A nanobody against biphenyl 2,3-dioxygenase, mutant by mutant

A proline, with its rigid nonpolar ring, sits just ahead of an aspartate on the target, biphenyl 2,3-dioxygenase from a Dehalococcoidia bacterium. Nearby lie an exposed strand edge and several glutamates. The binder is a nanobody, and every structure and binding effect described here is computed, with nothing measured.

Target sequence: MSEKTDGEIPFTPVGPADMLKPGESAIIEIEDDSIVLVNLRDGYFAIENRCSHDDGPLGQGRLVGYEIDCPRHGAKFDVRDGAAKSLPAFRPVASFPVRYNEDTDEIEVQYKKPEPPKVIEDPRGFNFNFS

Starting nanobody: QVQLQESGGGLVQAGGSLRLSCAASGTDFSNDFSGWYRQAPGKEREFVATINDERTRIYADSVKGRFTISRDNAKNTVYLQMNSLKPEDTAVYYCAVWGRGSGGAKYWGQGTQVTVSS

In silico complex, binder last:
């Protein structure tokens, strides 16, 4: 279940490991973002709560296997990696790593808030690289 | 010793609203997570909502858009505003607290009954 992560992005606890039964889903509201958290047979998964086709919520969509349907137009997304699986969507949605913390018995999500674009003070595009 | 006391339950008609409160003692909410679970007769206890800090709230899909969790750290109290209530929301609602301020243990209140009539 663990994956090597960049040490800059912490995992945030979201709830006890047993808060959702398999097949259930919840909506995480964090800062100004919304994330769908699902519990499936082989663990928890998290994706952006916004369909890439129509910006509508995914969280009330039907979950069959690993696929969640956008309620508005029926676009399907794989909850494991955010991949678009059917038209009308062809762009993925963001997905977020999820892990189980054995020490606290909690589910944790690695959420990275998107940084706003930096203002480019040189109109020629110089210094567009951030570190 | 952590102690939790729920209040605000009662009988309400479908479409109505209730606000549940959970007052805590023996822990500092700023160091803990808090939330609500519910248990209907003959069913397992199920997750309703948690608030992990002032910026992070989690809702079961079945209540999203109808229920709102909030916390007042000065009063050491967590709230659940329940709107557009349905008969399916009928249950005993339990407050729970866990996290570093409670030493990793999860504590439960005694529960408050919510009954939604059609």

Numbering runs sequentially along each chain and follows no antibody scheme. At the start, the binder's CDR3 residues Trp98 and Lys106 rest on that proline, Pro16, and Lys106 forms a salt bridge with the target's Asp18. Phe33 in CDR1 lies against the target's Pro13 and Glu106. The binder's Arg55, Arg57, Tyr59 and Asp61 pair backbone to backbone with the target's Glu31, Glu29, Ile27 and Ser25, respectively. All substitutions are in the binder, each mutant being made from the current lead, initially this starting design.

In this model, R57P with Y59R appears to leave the binder far worse at binding the target. Proline has no amide hydrogen, and CDR2 position 57 loses its backbone hydrogen bond to the target's Glu29. Arg59 keeps the backbone bond to the target's Ile27 and forms a salt bridge with Glu29, but the binder's Lys64 loses its own, and Asp61 loses its backbone pairing. A disrupted strand edge is a plausible cause.

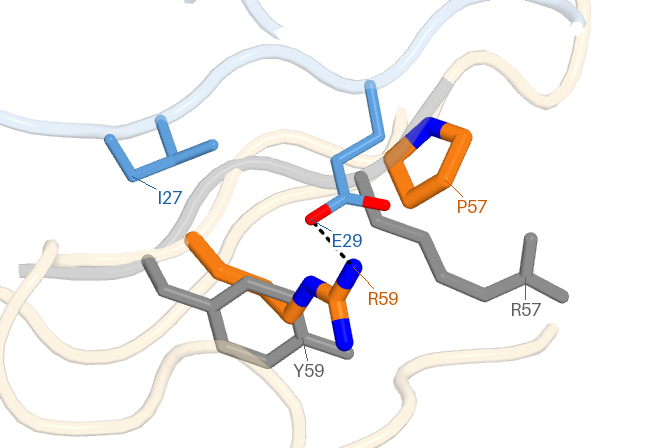
Y59R and R57P beside the target's Ile27 and Glu29, with old side chains in gray, new ones in orange and target residues in blue. These views use one predicted model apiece and draw its polar contacts as dashes; the text counts only contacts that most of the models share.

R55G with R57T is predicted to be strongly unfavorable for binding. Thr57 preserves the backbone bond to the target's Glu29, while Gly55 gives up the one to Glu31, and the binder's Asp61 again comes unpaired from Ser25. Removing both arginines beside an acidic stretch may cost electrostatic attraction, though their separate effects are unknown.

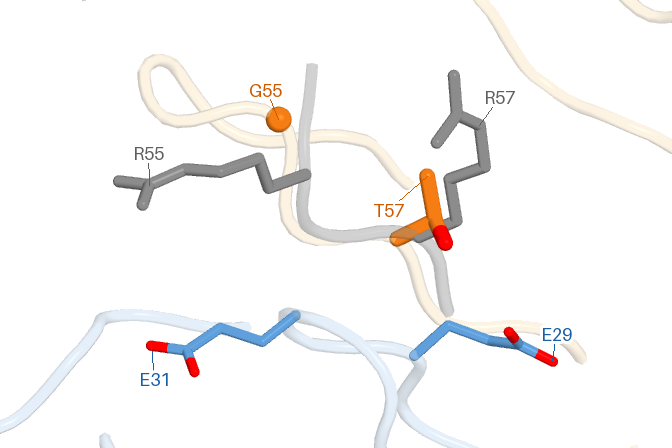
R57T and R55G with the target's Glu29 and Glu31.

The N52D, R55N mutant's modelled grip on the target is much looser than the current lead's. In CDR2, Asn52 donates a hydrogen bond to the backbone of the target's Pro13, which a charged aspartate cannot do. Asn55 also loses hold of the target's Glu31, and both changes make the loop more negative near an acidic surface.

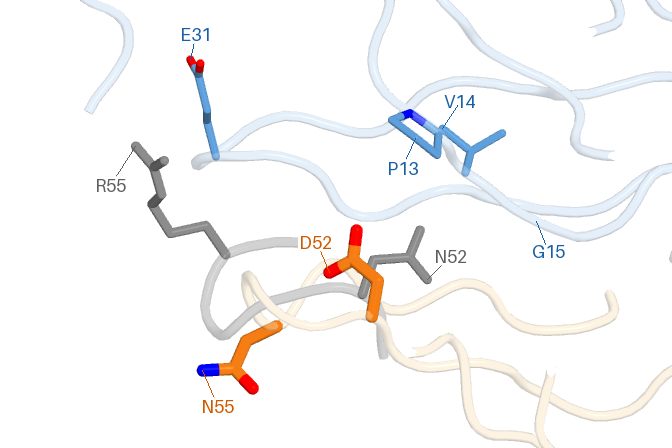
N52D and R55N with the target's Pro13, Val14, Gly15 and Glu31.

Between the current lead and the W98Y, K106Y mutant, the better predicted binder is the mutant. Tyr98 gives up tryptophan's contact with the target's Gly15 but stays on Pro16, reaches Glu106 and hydrogen-bonds to the backbone of Thr104 and Asp105. Tyr106 lies against the target's Pro16 and Asp18, replacing the salt bridge with a hydrogen bond. The binder's Arg100 also gains a salt bridge to Glu106. Aromatic faces stack well on proline, which may explain the gain. Both substitutions are carried forward.

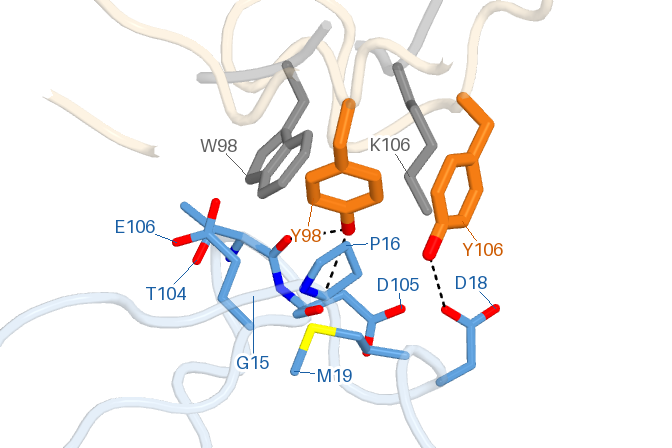
W98Y and K106Y with the target's Gly15, Pro16, Asp18, Met19 and Thr104 to Glu106.

The binder bearing F33L and Y59W is expected to engage the target less tightly than the current lead does. Phe33 by now covers the target's Pro13, Val14, Gly15 and Glu106, whereas leucine keeps only Gly15. Trp59 repeats tyrosine's contacts, so the lost coverage is the likelier cause, despite new CDR3 contacts around the target's Thr104.

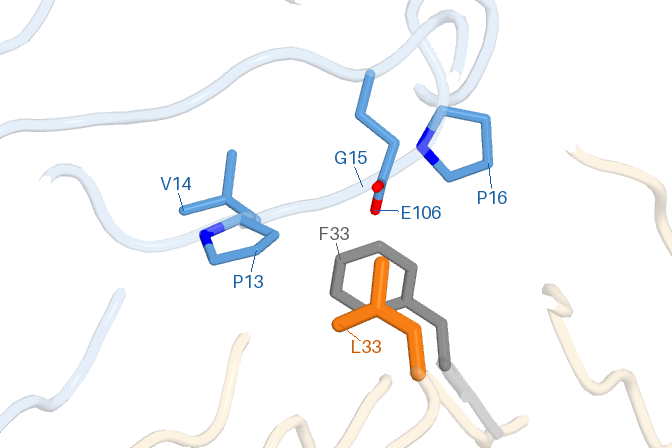
F33L with the target's Pro13 to Pro16 and Glu106.

Y98V with Y106L appears to leave the binder much worse at binding in this model. Both aliphatic side chains only graze the target's Pro16, and the hydrogen bonds to Asp18 and to the Thr104 and Asp105 backbone disappear. Hydrophobicity alone seems insufficient here without the reach and flat face of a ring.

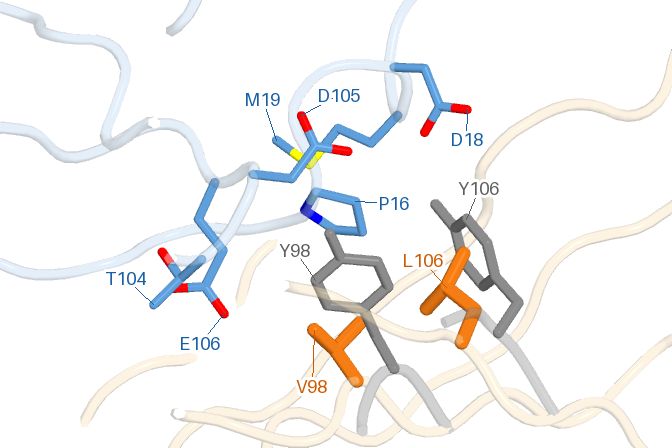
Y98V and Y106L with the target's Pro16, Asp18, Met19 and Thr104 to Glu106.

F33H with I58F is computed to be strongly unfavorable for binding. His33 still covers the target's Pro13 to Gly15 and adds a hydrogen bond to Glu106, while Phe58 meets Val14 and Ile28 as isoleucine does. The contacts do not explain the drop. Burying a polar ring at 33 or fitting a bulkier one at 58 could be costly.

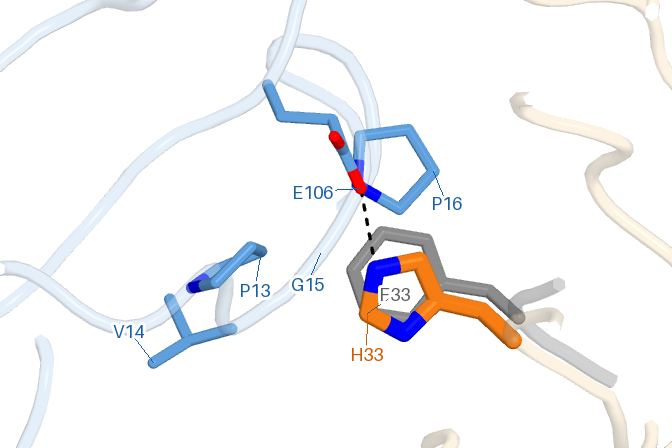
F33H with the target's Pro13 to Pro16 and Glu106.

The R55G, Y98F mutant's predicted grip is tighter than before. Arg55 only skims the target in the current lead, so glycine sacrifices little. Phe98 stays on the target's Pro16 and Glu106 without tyrosine's hydrogen bonds, suggesting that the ring matters more than the hydroxyl. The binder's Arg57 gains a salt bridge to Glu29, while Arg100 leaves the target's Glu106 and the binder's Asp32 moves against it, despite their like charges. Neither substitution can take sole credit, and both enter the current lead.

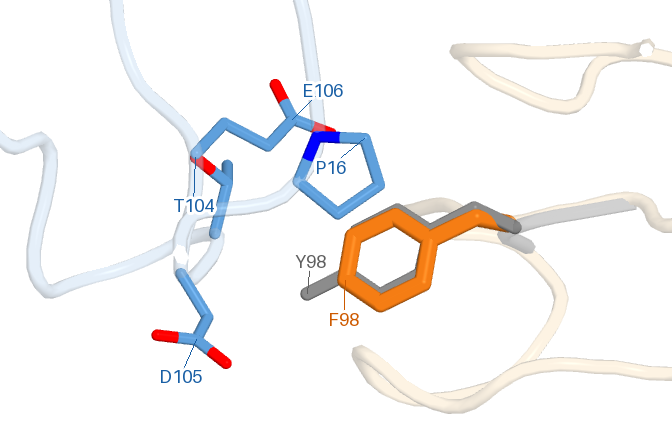
Y98F with the target's Pro16 and Thr104 to Glu106.

Of the current lead and the N52S, F98L mutant, the better modelled binder is the lead, by a wide margin. The shorter Ser52 loses the hydrogen bond to the target's Pro13. Leu98 keeps Pro16 but no longer reaches Glu106, and the binder's Phe33 slips off Pro16. Both replacements of Asn52 lose the same bond, which hints that its amide is needed.

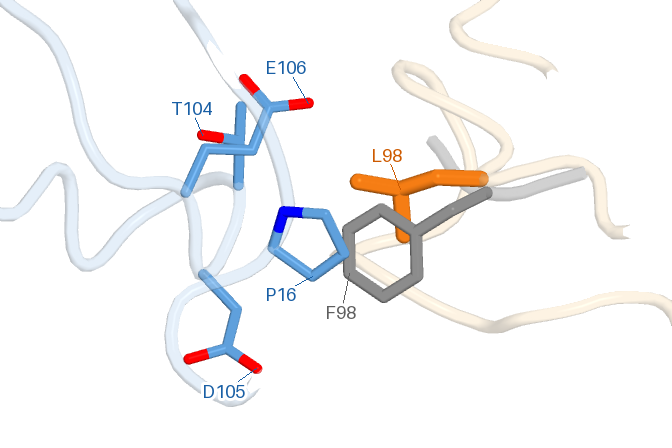
F98L with the target's Pro16 and Thr104 to Glu106.

With E54N and G99A, the binder is predicted to engage the target less tightly than the current lead does. CDR2 position 54 only brushes the target's Thr12 either way, and CDR3 position 99 loses a faint contact with Glu106. These contacts offer little explanation, though glycine may permit a loop shape that alanine disfavors.

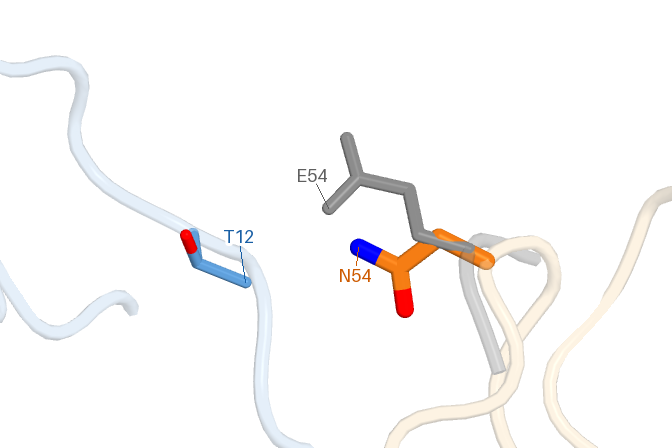
E54N with the target's Thr12.

In this model, Y59R with G104S appears to weaken binding. Arg59 keeps its backbone bond to the target's Ile27 and trades tyrosine's packing on Glu29 for a salt bridge. Ser104 in CDR3 adds a hydrogen bond to the backbone of the target's Thr104, but the binder's Asp61 loses its bonds to Gln60. The new polar contacts apparently do not repay what is lost.

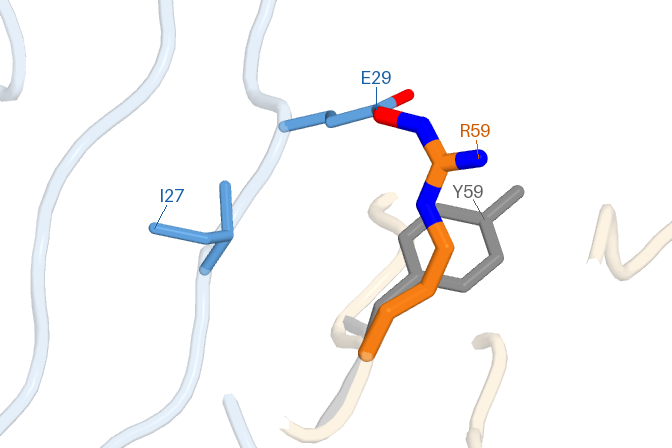
Y59R with the target's Ile27 and Glu29.

Y59L with Y106H is predicted to be strongly unfavorable. Leu59 retains tyrosine's contacts with the target's Ile27 and Glu29. His106, however, loses Asp18 and scarcely reaches Pro16, while the binder's Phe98 comes away from the target's Glu106. The smaller ring at binder position 106 is the more visible problem, though it is not tested alone.

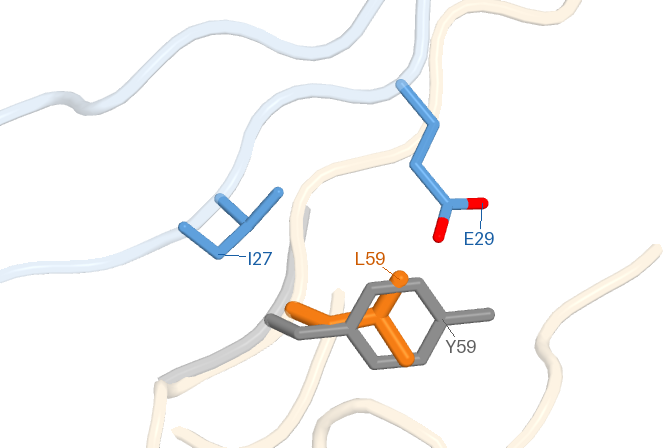
Y59L with the target's Ile27 and Glu29.

The I58P, F98Y mutant's computed grip is looser than the current lead's. Tyr98 restores the hydrogen bonds to the target's Thr104 and Asp105 backbone. Pro58 keeps Ile28 but exchanges Val14 for Met19, and the binder's Phe33 loses Glu106. Proline may strain the paired CDR2 strand, and the returning hydroxyl does not rescue the mutant.

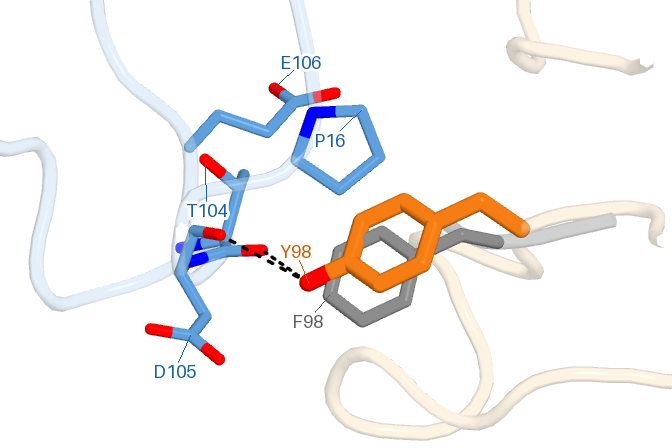
F98Y with the target's Pro16 and Thr104 to Glu106.

Between the current lead and the D32G, Y106F mutant, the better predicted binder is the lead. Gly32 removes the like-charge approach to the target's Glu106, along with the packing there. Phe106 stays on Pro16 but loses Asp18, and the binder's Phe33 leaves Pro16. The hydroxyl at 106 therefore seems useful, although glycine could also loosen CDR1.

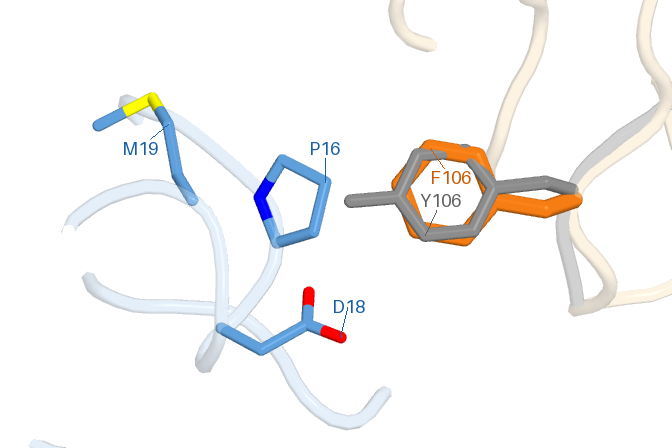
Y106F with the target's Pro16, Asp18 and Met19.

The binder bearing F98H and Y106K is expected to hold the target less tightly than the current lead does. His98 stays on the target's Pro16 and bonds to the Thr104 backbone, but loses Glu106. Lys106 restores the original salt bridge to Asp18. As both still touch Pro16, the result suggests that this patch prefers six-membered aromatic rings to more polar replacements.

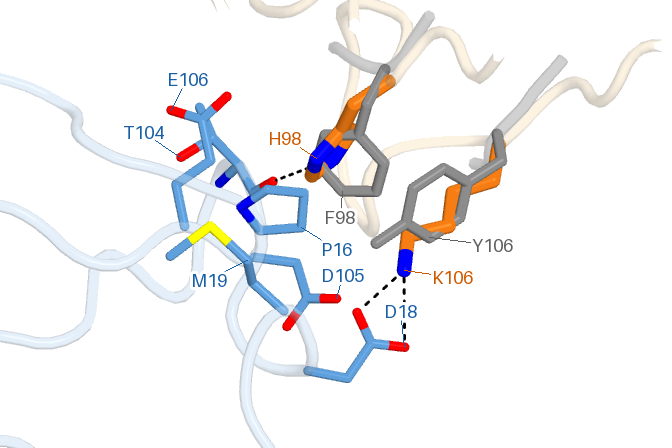
F98H and Y106K with the target's Pro16, Asp18, Met19 and Thr104 to Glu106.

D32H with R57Y appears, in this model, to leave the binder far worse at binding. His32 stays against the target's Glu106 without the charge repulsion. Tyr57 keeps the backbone bond to Glu29 but cannot form arginine's salt bridge, and the binder's Asp61 loses Gly59 and Gln60. Every mutant replacing Arg57 fares badly, consistent with a preference for positive charge there.

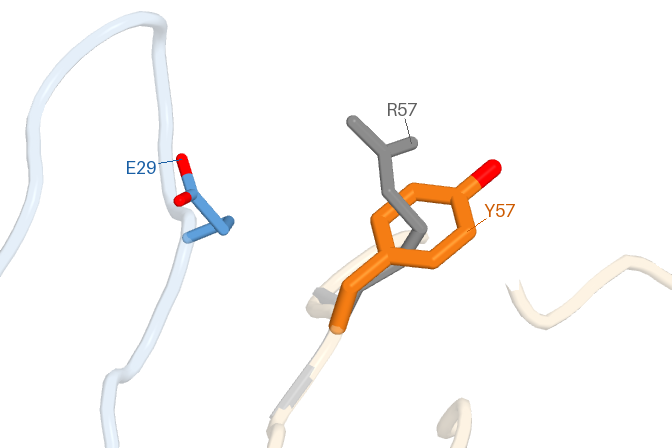
R57Y with the target's Glu29.

T50I with I58L is computed to be unfavorable for binding. In CDR2, Ile50 comes near the target's Val14 to Pro16 and Met19 without settling on them, while Leu58 keeps Val14 and Ile28 and adds Met19. The binder's Arg57 loses its salt bridge and Asp32 leaves Glu106, so the altered shapes may shift the binder without improving the fit.

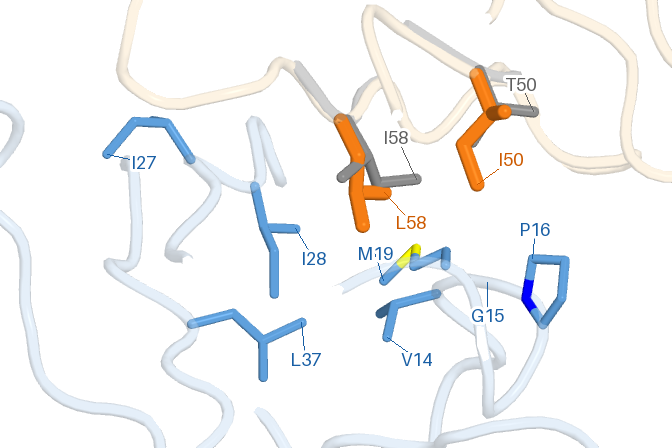
I58L and T50I with the target's Val14 to Pro16, Met19, Ile27, Ile28 and Leu37.

The D32T, I58V mutant's predicted grip is about as tight as before. Thr32 withdraws from the target's Glu106, which gains a salt bridge with the binder's Arg100. Val58 keeps Val14 and Ile28 and adds Met19. Against this, the binder's Arg57 loses its salt bridge and Phe98 loses Glu106. Gains and losses may cancel, and the current lead stays.

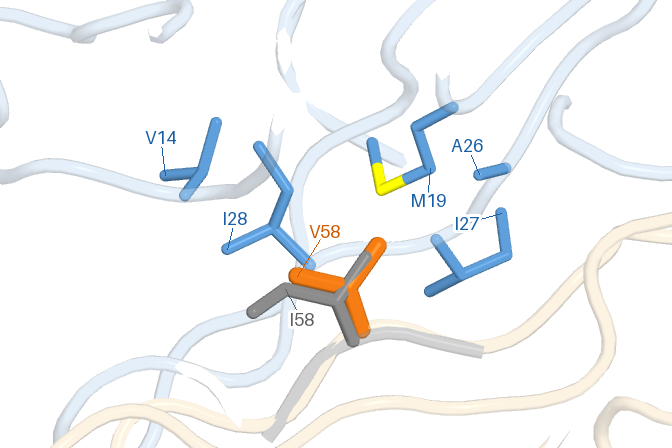
I58V with the target's Val14, Met19 and Ala26 to Ile28.

The best design overall carries R55G, W98F and K106Y. It is predicted to bind far better than the starting nanobody, with a confidently modelled interface.

Final nanobody: QVQLQESGGGLVQAGGSLRLSCAASGTDFSNDFSGWYRQAPGKEREFVATINDEGTRIYADSVKGRFTISRDNAKNTVYLQMNSLKPEDTAVYYCAVFGRGSGGAYYWGQGTQVTVSS

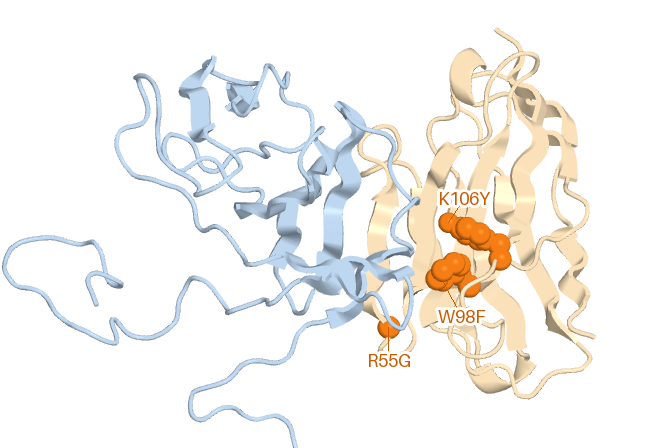
The final complex, with the target in pale blue, the binder in pale orange and side chains that differ from the start as orange spheres.

For this target, the predictions favor aromatic rings around Pro16: phenylalanine at binder positions 33 and 98, and tyrosine at 106, where the hydroxyl reaches the target's Asp18. They favor Asn52 for its bond to the target's Pro13, and a continuous backbone pairing of binder positions 57, 59 and 61 with Glu29, Ile27 and Ser25. Along that edge, the preferred side chains are Arg57 and Tyr59 facing Glu29, with isoleucine or perhaps valine at 58 against Val14 and Ile28. The framework's Phe47, Asp61 and Lys64 also contact the target but are never varied, and position 55 needs no side chain in the final design.

The predictions disfavor proline in the paired strand, aliphatic or histidine replacements for the rings around Pro16, and new polar bonds bought at the expense of packing. Because every mutant changes two residues, each preference for a single position remains an inference.